Researcher: The target is dynein light chain roadblock from Anthozoa, with this sequence: MASSVENILKRIQSHKGVIGSIVVNSEGTPIRSDLDNSTTLLYASNCHHLAKLARSTVRDIDPQNDLSILRVKSRKYEIIIAPYEEYMLIVVQSDLE

The starting minibinder is: MKTKEEIEEEIEELYELAVEIIKAIVEVVKEGEDEESREELNSLLDLFVSVMQEIRELEKQLQ

This is the structural model for those sequences.
């Protein structure tokens, strides 16, 4: 519902804690990043491999399904990995609060 | 005051929104690297992060 989206946006008004975001292509090459180069490459490479395994796992369990969003929660950060078509979005958020 | 069921429904709606934002992000990436596309991408990324943070906040209310 379109009005539902507007209500959600009003509730989101001042969220913080974004560490960075990265967009990678199908080869795992970063094409957009908020982070320094070495950190970008570290996330891109590791998240690319993790996402491929997770995607294979979802498909092996149910071939009619596909990975939508993968959330990796650690003690300090949450890594959000969202593949779509030939791209992959990586977002790192702080969990320290 | 929200009930548990209302919170769970909001989380589901937020995940649906997050997927649509991901699709929009990819479409912007395909359009190229001009300044207008970069600003749109940054806005969509900020929105996606905000949606995921709201999901996390709602999940805390279920605990």

Modeller: All structures and changes in binding here are computed predictions, not measurements.

Researcher: If the binder carried L41N, would its predicted binding get stronger?

Modeller: No, it is predicted to weaken. Leu41, on the binder's second helix, rests against target Arg32, and with asparagine there the complex cannot be placed reliably. An arginine has a greasy stalk beneath its charged tip, which leucine probably covers better than a short polar amide can.

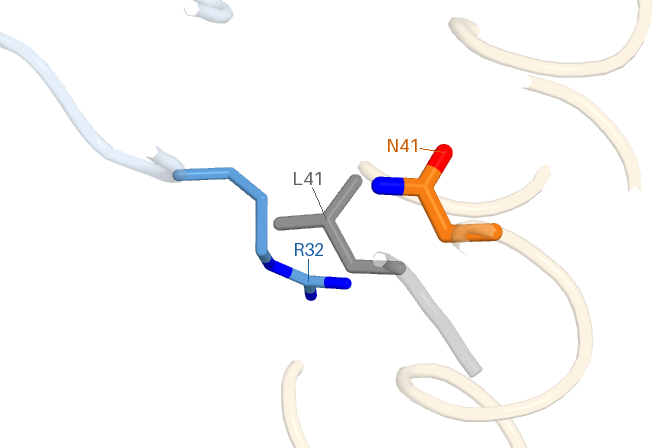
L41N beside target Arg32, with the old side chain gray, the new one orange and target residues blue. Only one of the repeated predictions is pictured each time, with dashes for its possible hydrogen bonds; some don't hold up in repeat predictions, and the text doesn't count them.

Researcher: True or false: E13K+V26D+L47F+I55M is predicted to bind less tightly than the incumbent, our best design so far.

Modeller: True, it is expected to bind less tightly, and its placement is uncertain. In the incumbent, Glu13 hydrogen-bonds to target Ser4, Val26 lies against target Tyr84 and Tyr87, Leu47 meets target Leu9, and Ile55 grazes target Arg71. Burying aspartate against aromatic rings could be costly, but no edit is isolated.

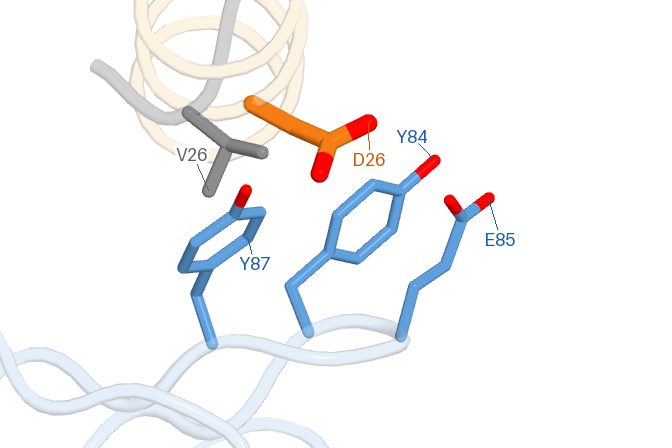
V26D with target Tyr84, Glu85 and Tyr87.

Researcher: What does R38S do to predicted affinity?

Modeller: It raises it greatly, and this mutant becomes the incumbent. Neither arginine nor serine at this second-helix position holds a steady contact with the target. Binder Leu45 does gain packing against target Arg32, but the contacts hardly explain so large a change.

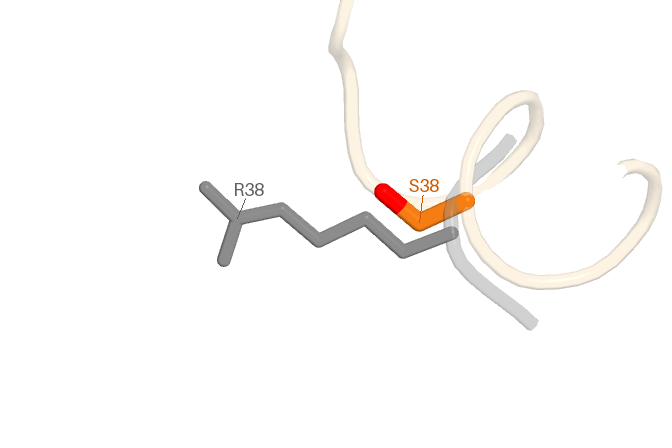
R38S, with no target residue near enough to be drawn.

Researcher: Does modelled binding survive S50A+Q53N intact?

Modeller: Yes, and it improves in the prediction, so both edits are kept. On the second helix, Ser50 touches only target Ile12, whereas Ala50 nestles against Ile8, Arg11 and Ile12. Alanine favors helices and plausibly suits this largely nonpolar patch. Binder Asn53 trades glutamine's hydrogen bond to the backbone of target Lys16 for one to Gln93, and leans on Arg11. Binder Asp46 also gains a hydrogen bond to target His15. The credit belongs to the pair.

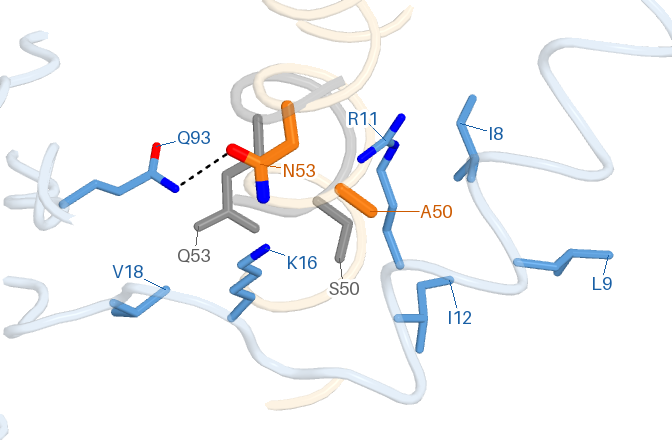
S50A+Q53N among target Ile8, Arg11, Ile12, Lys16 and Gln93.

Researcher: Does K2Q weaken or strengthen the predicted grip?

Modeller: Neither, the computed grip is essentially unchanged, and the incumbent stays. Lys2, in the binder's opening loop, hydrogen-bonds to target Ser3, and glutamine makes no lasting contact. That bond seems dispensable, as exposed bonds competing with water often are.

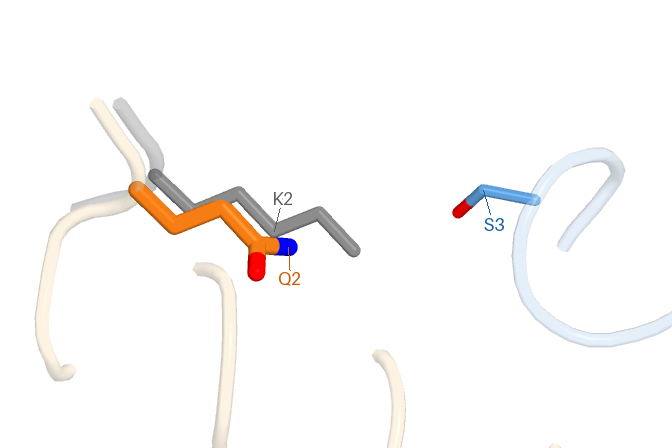
K2Q near target Ser3.

Researcher: True or false: E13V+K30R+D46E+E59R strengthens predicted binding.

Modeller: False; predicted binding gets much weaker, with no dependable pose. In the incumbent, Glu13 touches target Met1 and Asp46 bonds to target His15, while Lys30 and Glu59 form salt bridges with target Glu85 and Arg71, respectively. K30R and D46E preserve charge, but E59R would set positive against positive. That is a suspect, though an unproven one.

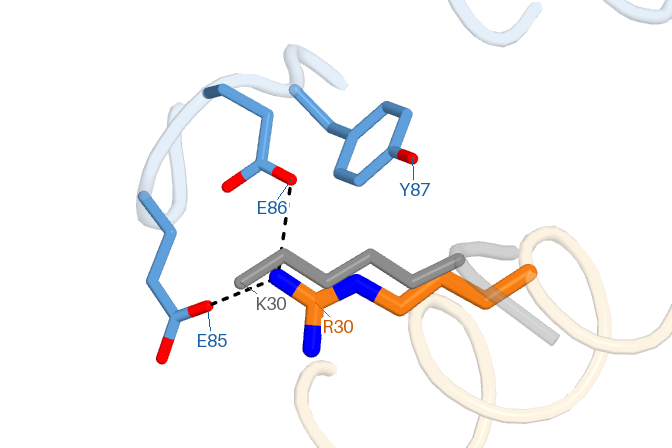
K30R with target Glu85, Glu86 and Tyr87.

Researcher: Would E33D+L58Y make the modelled binding stronger?

Modeller: No, it is expected to weaken sharply. In the loop between the binder's helices, Asp33 forms a salt bridge with target Arg32, which Glu33 only brushes. On the second helix, Tyr58 gives up leucine's faint touch on target Ser4. Elsewhere, binder Asp46 loses target His15 and binder Ala50 loses target Arg11. A new salt bridge does not guarantee a better design.

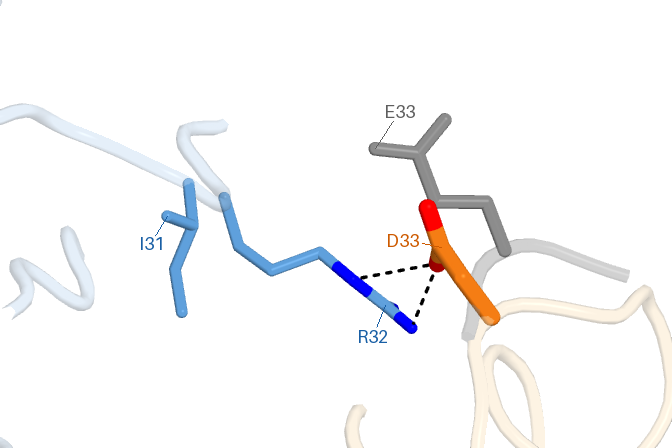
E33D beside target Ile31 and Arg32.

Researcher: True or false: K2P+E57D+L58R+K60E is expected to bind less tightly than the incumbent.

Modeller: True, far less tightly by prediction, and no trustworthy arrangement emerges. The incumbent's Lys2 bonds to target Ser3 and its Glu57 lies along target Arg11, while its Leu58 and Lys60 just skim target Ser4 and Glu97. Aspartate shortens the reach toward Arg11, and Glu60 could repel Glu97, but the cause is unresolved.

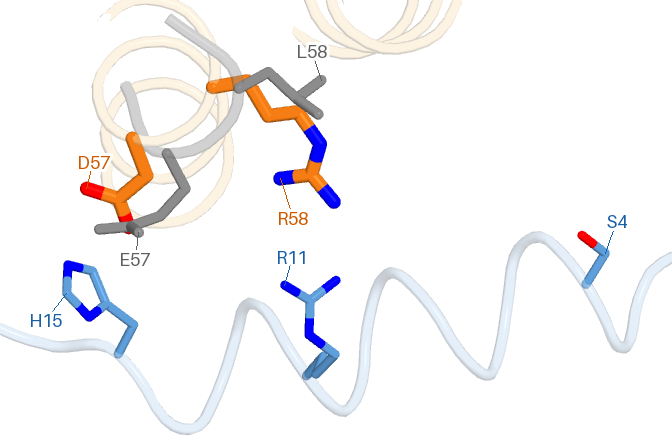
E57D+L58R near target Ser4, Arg11 and His15.

Researcher: How does A18V+L41D+A50S+E54S affect computed affinity?

Modeller: It reduces computed affinity greatly, and the binder shifts position. Its Val18 sits more firmly on target Ile69, and its Asp41 swaps packing on target Arg32 for a salt bridge. However, the serines at 50 and 54 hold nothing steadily. Gone are Ala50's packing and Glu54's contacts, including a hydrogen bond to target Asn7 and a salt bridge to target Arg11. Letting go of that target helix plausibly outweighs the gains.

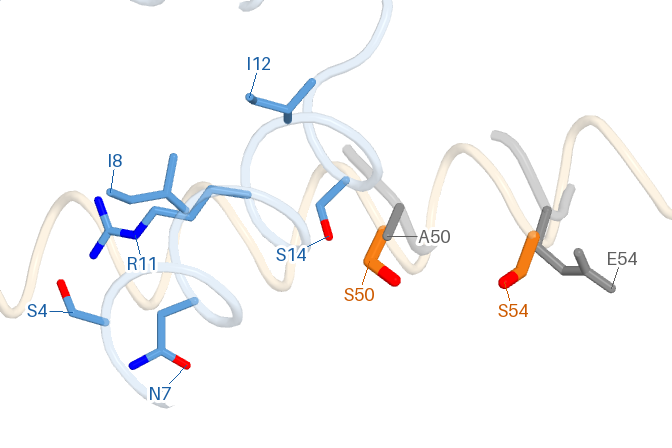
A50S+E54S facing target Ser4, Asn7, Ile8, Arg11 and Ile12.

Researcher: Does predicted binding come through I22A+V49R intact?

Modeller: Yes, it is predicted to stay about level, so the incumbent stands. On the first helix, Ile22 fits against target Ile69, Ala82 and Tyr84, while alanine only grazes Ala82 and Leu89. On the second, Arg49 keeps valine's contact with target Val18, and adds a hydrogen bond to Ser21 and a salt bridge to Asp34. Gains and losses may cancel.

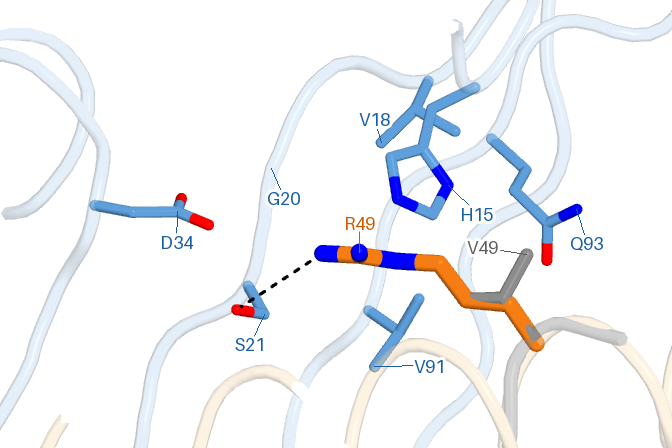
V49R with target Val18, Ser21 and Asp34.

Researcher: Is the modelled grip weaker or stronger with V28A+E33M+L45Y+L47A?

Modeller: Much weaker in the model, and the binder moves. Its Tyr45 meets target Ser21 and Leu89 as leucine does, Ala47 has only a glancing contact, and Ala28 and Met33 have no steady partners. Binder Ile22 and Val29 lose target Tyr84 and Tyr87, respectively. The bulkier tyrosine might lever the binder aside, but the other edits could contribute.

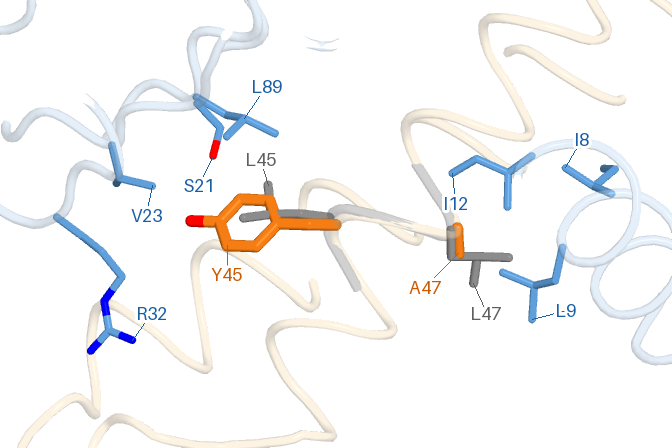
L45Y+L47A with target Ile8, Leu9, Ile12, Ser21 and Leu89.

Researcher: True or false: V29Y+E54R+E57S+E59R improves predicted binding.

Modeller: False; it is expected to fall steeply, and the pose is unreliable. The incumbent's Val29 rests on target Tyr87, its Glu54 and Glu57 engage target Arg11, and its Glu59 pairs with target Arg71. Removing these acids and putting arginines opposite arginines probably hurts, although crowding by Tyr29 cannot be excluded.

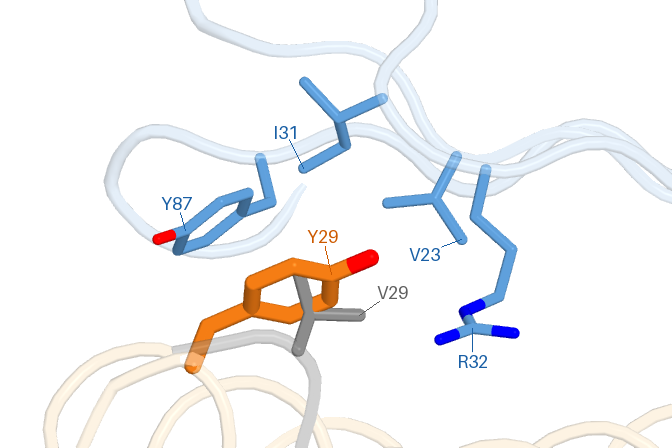
V29Y among target Val23, Ile31, Arg32 and Tyr87.

Researcher: With E10D+E27K+D46L+F48Q, would predicted binding get stronger?

Modeller: No, the prediction is far weaker, without a credible docked structure. Binder Phe48 covers target Ile80, Leu89 and Val91, a hydrophobic strand surface that glutamine should suit poorly. Leu46 cannot reproduce aspartate's hydrogen bond to target His15, and Asp10 shortens a side chain bonded to target Ser4. E27K could relieve repulsion from target Glu85, but any benefit is hidden.

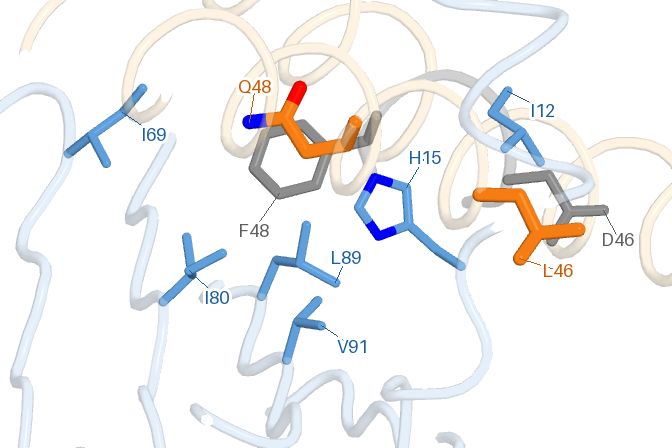
D46L+F48Q with target His15, Ile80, Leu89 and Val91.

Researcher: True or false: the E13R mutant is modelled as binding less tightly than the incumbent.

Modeller: False; predicted binding is roughly equal, and the edit is not kept. Glutamate and arginine at this first-helix position both lie against target Met1, so charge appears to matter little here.

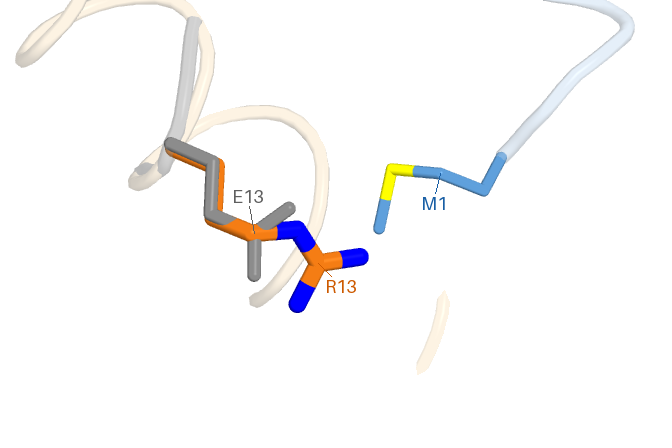
E13R beside target Met1.

Researcher: What does V19K+V26I+L41I+M52F do to expected affinity?

Modeller: It raises predicted affinity, making this mutant the incumbent. Binder Lys19 lightly touches target Ile69 as well as Ser68. The rest keep their target partners: Ile26 has Tyr84 and Tyr87, Ile41 has Arg32, and Phe52 has Ile69, Arg71 and Ile80. Binder Glu27 gains a hydrogen bond to target Tyr84, and binder Val29 moves from target Tyr87 to Arg32. Larger or reshaped hydrophobic side chains may fill the same sites better, though none earns individual credit.

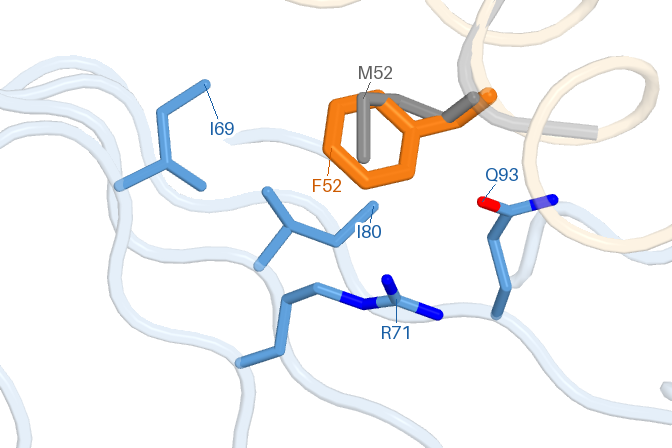
M52F against target Ile69, Arg71, Ile80 and Gln93.

Researcher: Does computed binding survive E10D+E13N+I41L+E54D intact?

Modeller: No, it is predicted to weaken. Binder Asp10 and Asn13 lose target Ser4 and Met1, respectively, while Leu41 still meets target Arg32. Binder Asp54 retains the salt bridge to target Arg11 but drops glutamate's contacts with Asn7 and Ile8. This suggests that length matters as well as charge.

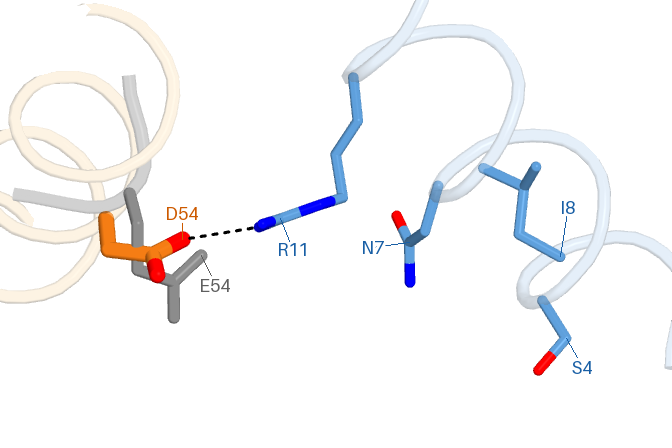
E54D with target Ser4, Asn7, Ile8 and Arg11.

Researcher: Does V49R alone weaken or strengthen the predicted grip?

Modeller: It weakens the modelled grip and is not kept. Arg49 adds target Gln93 to valine's contact with Val18, but lacks the polar links to Ser21 and Asp34 seen with I22A+V49R. Binder Leu45 loses target Leu89, and binder Val51 loses target Ile8. Accommodating the long side chain may disturb nearby packing in this setting.

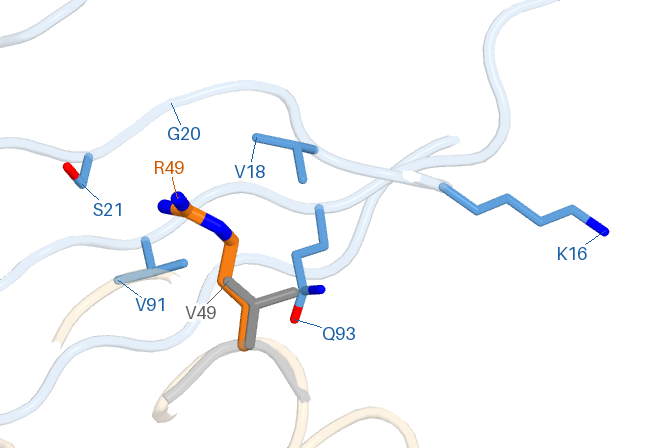
V49R near target Val18, Ser21, Val91 and Gln93.

Researcher: True or false: I26V+A50S+F52M+N53Q strengthens computed binding.

Modeller: False; computed binding gets much weaker. These edits all restore starting residues. Binder Val26 keeps target Tyr84 and Tyr87, but on the second helix Ser50 holds only target Ile12, Met52 only target Ile80, and Gln53 loses the hydrogen bond to target Gln93. That supports the incumbent's residues as a group.

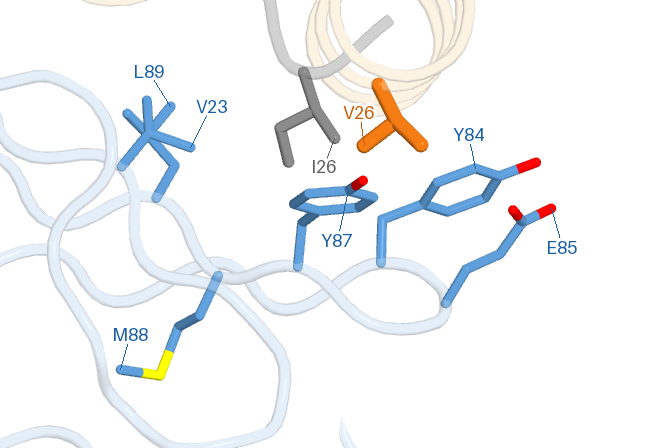
I26V with target Val23, Tyr84, Tyr87 and Leu89.

Researcher: If the binder carried I22A+A24R+N42E+V49R, would its predicted binding get stronger?

Modeller: Yes, it is predicted to strengthen, and these edits are kept. Binder Ala22 meets target Leu89 in place of Ile69 and Ala82, and Arg24 has no steady partner. Binder Glu42 turns a hydrogen bond with target Arg32 into a salt bridge, and Arg49 stretches across target Val18, Val91 and Gln93. Binder Ile25 also gains target Leu89. Since V49R alone is unfavorable, its companions seem to accommodate it or outweigh its cost.

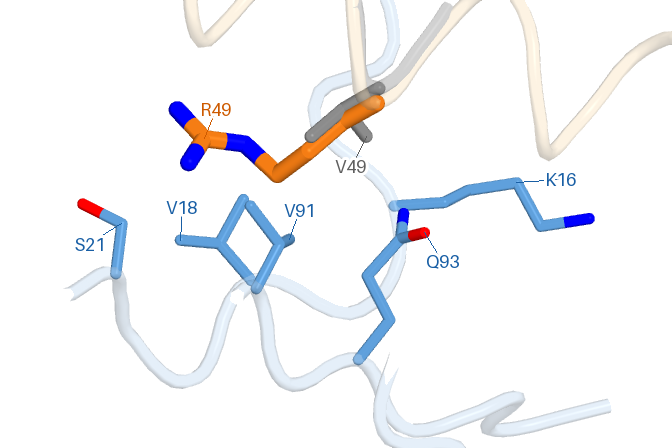
V49R among target Val18, Ser21, Val91 and Gln93.

Researcher: Which design is best overall?

Modeller: That last mutant, which has a confidently modelled interface and is predicted to bind far better than the start. It carries V19K+I22A+A24R+V26I+R38S+L41I+N42E+V49R+S50A+M52F+Q53N, and its sequence is: MKTKEEIEEEIEELYELAKEIAKRIIEVVKEGEDEESSEEIESLLDLFRAVFNEIRELEKQLQ

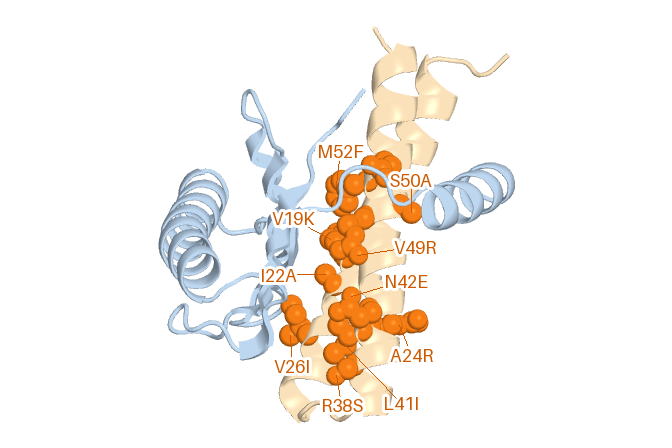
The final complex, with the target pale blue, the binder pale orange and side chains that differ from the start as orange spheres.

Researcher: What does this target want from a binder?

Modeller: The predictions favor hydrophobic cover for its strands: binder Leu45, Phe48 and Phe52 over target Ile69, Ile80, Leu89 and Val91, binder Ile26 against target Tyr84 and Tyr87, and a nonpolar residue at binder position 41 against target Arg32. They favor a small Ala50 against the target's helix, Asn53 bonded to target Gln93, and serine over arginine at binder position 38, for unclear reasons.

Around that core they favor complementary charges, with binder Glu42, Glu54 and Glu59 facing target Arg32, Arg11 and Arg71, respectively, and binder Lys30 facing target Glu85. Binder positions 2 and 13 tolerate some change.

They argue against polar replacements at binder positions 26, 41 and 48, shortening Glu54, reversing the charge at 54 or 59, and adding Arg49 by itself. Most of these preferences come from combined edits, so they are firmer for the groups than for any single residue.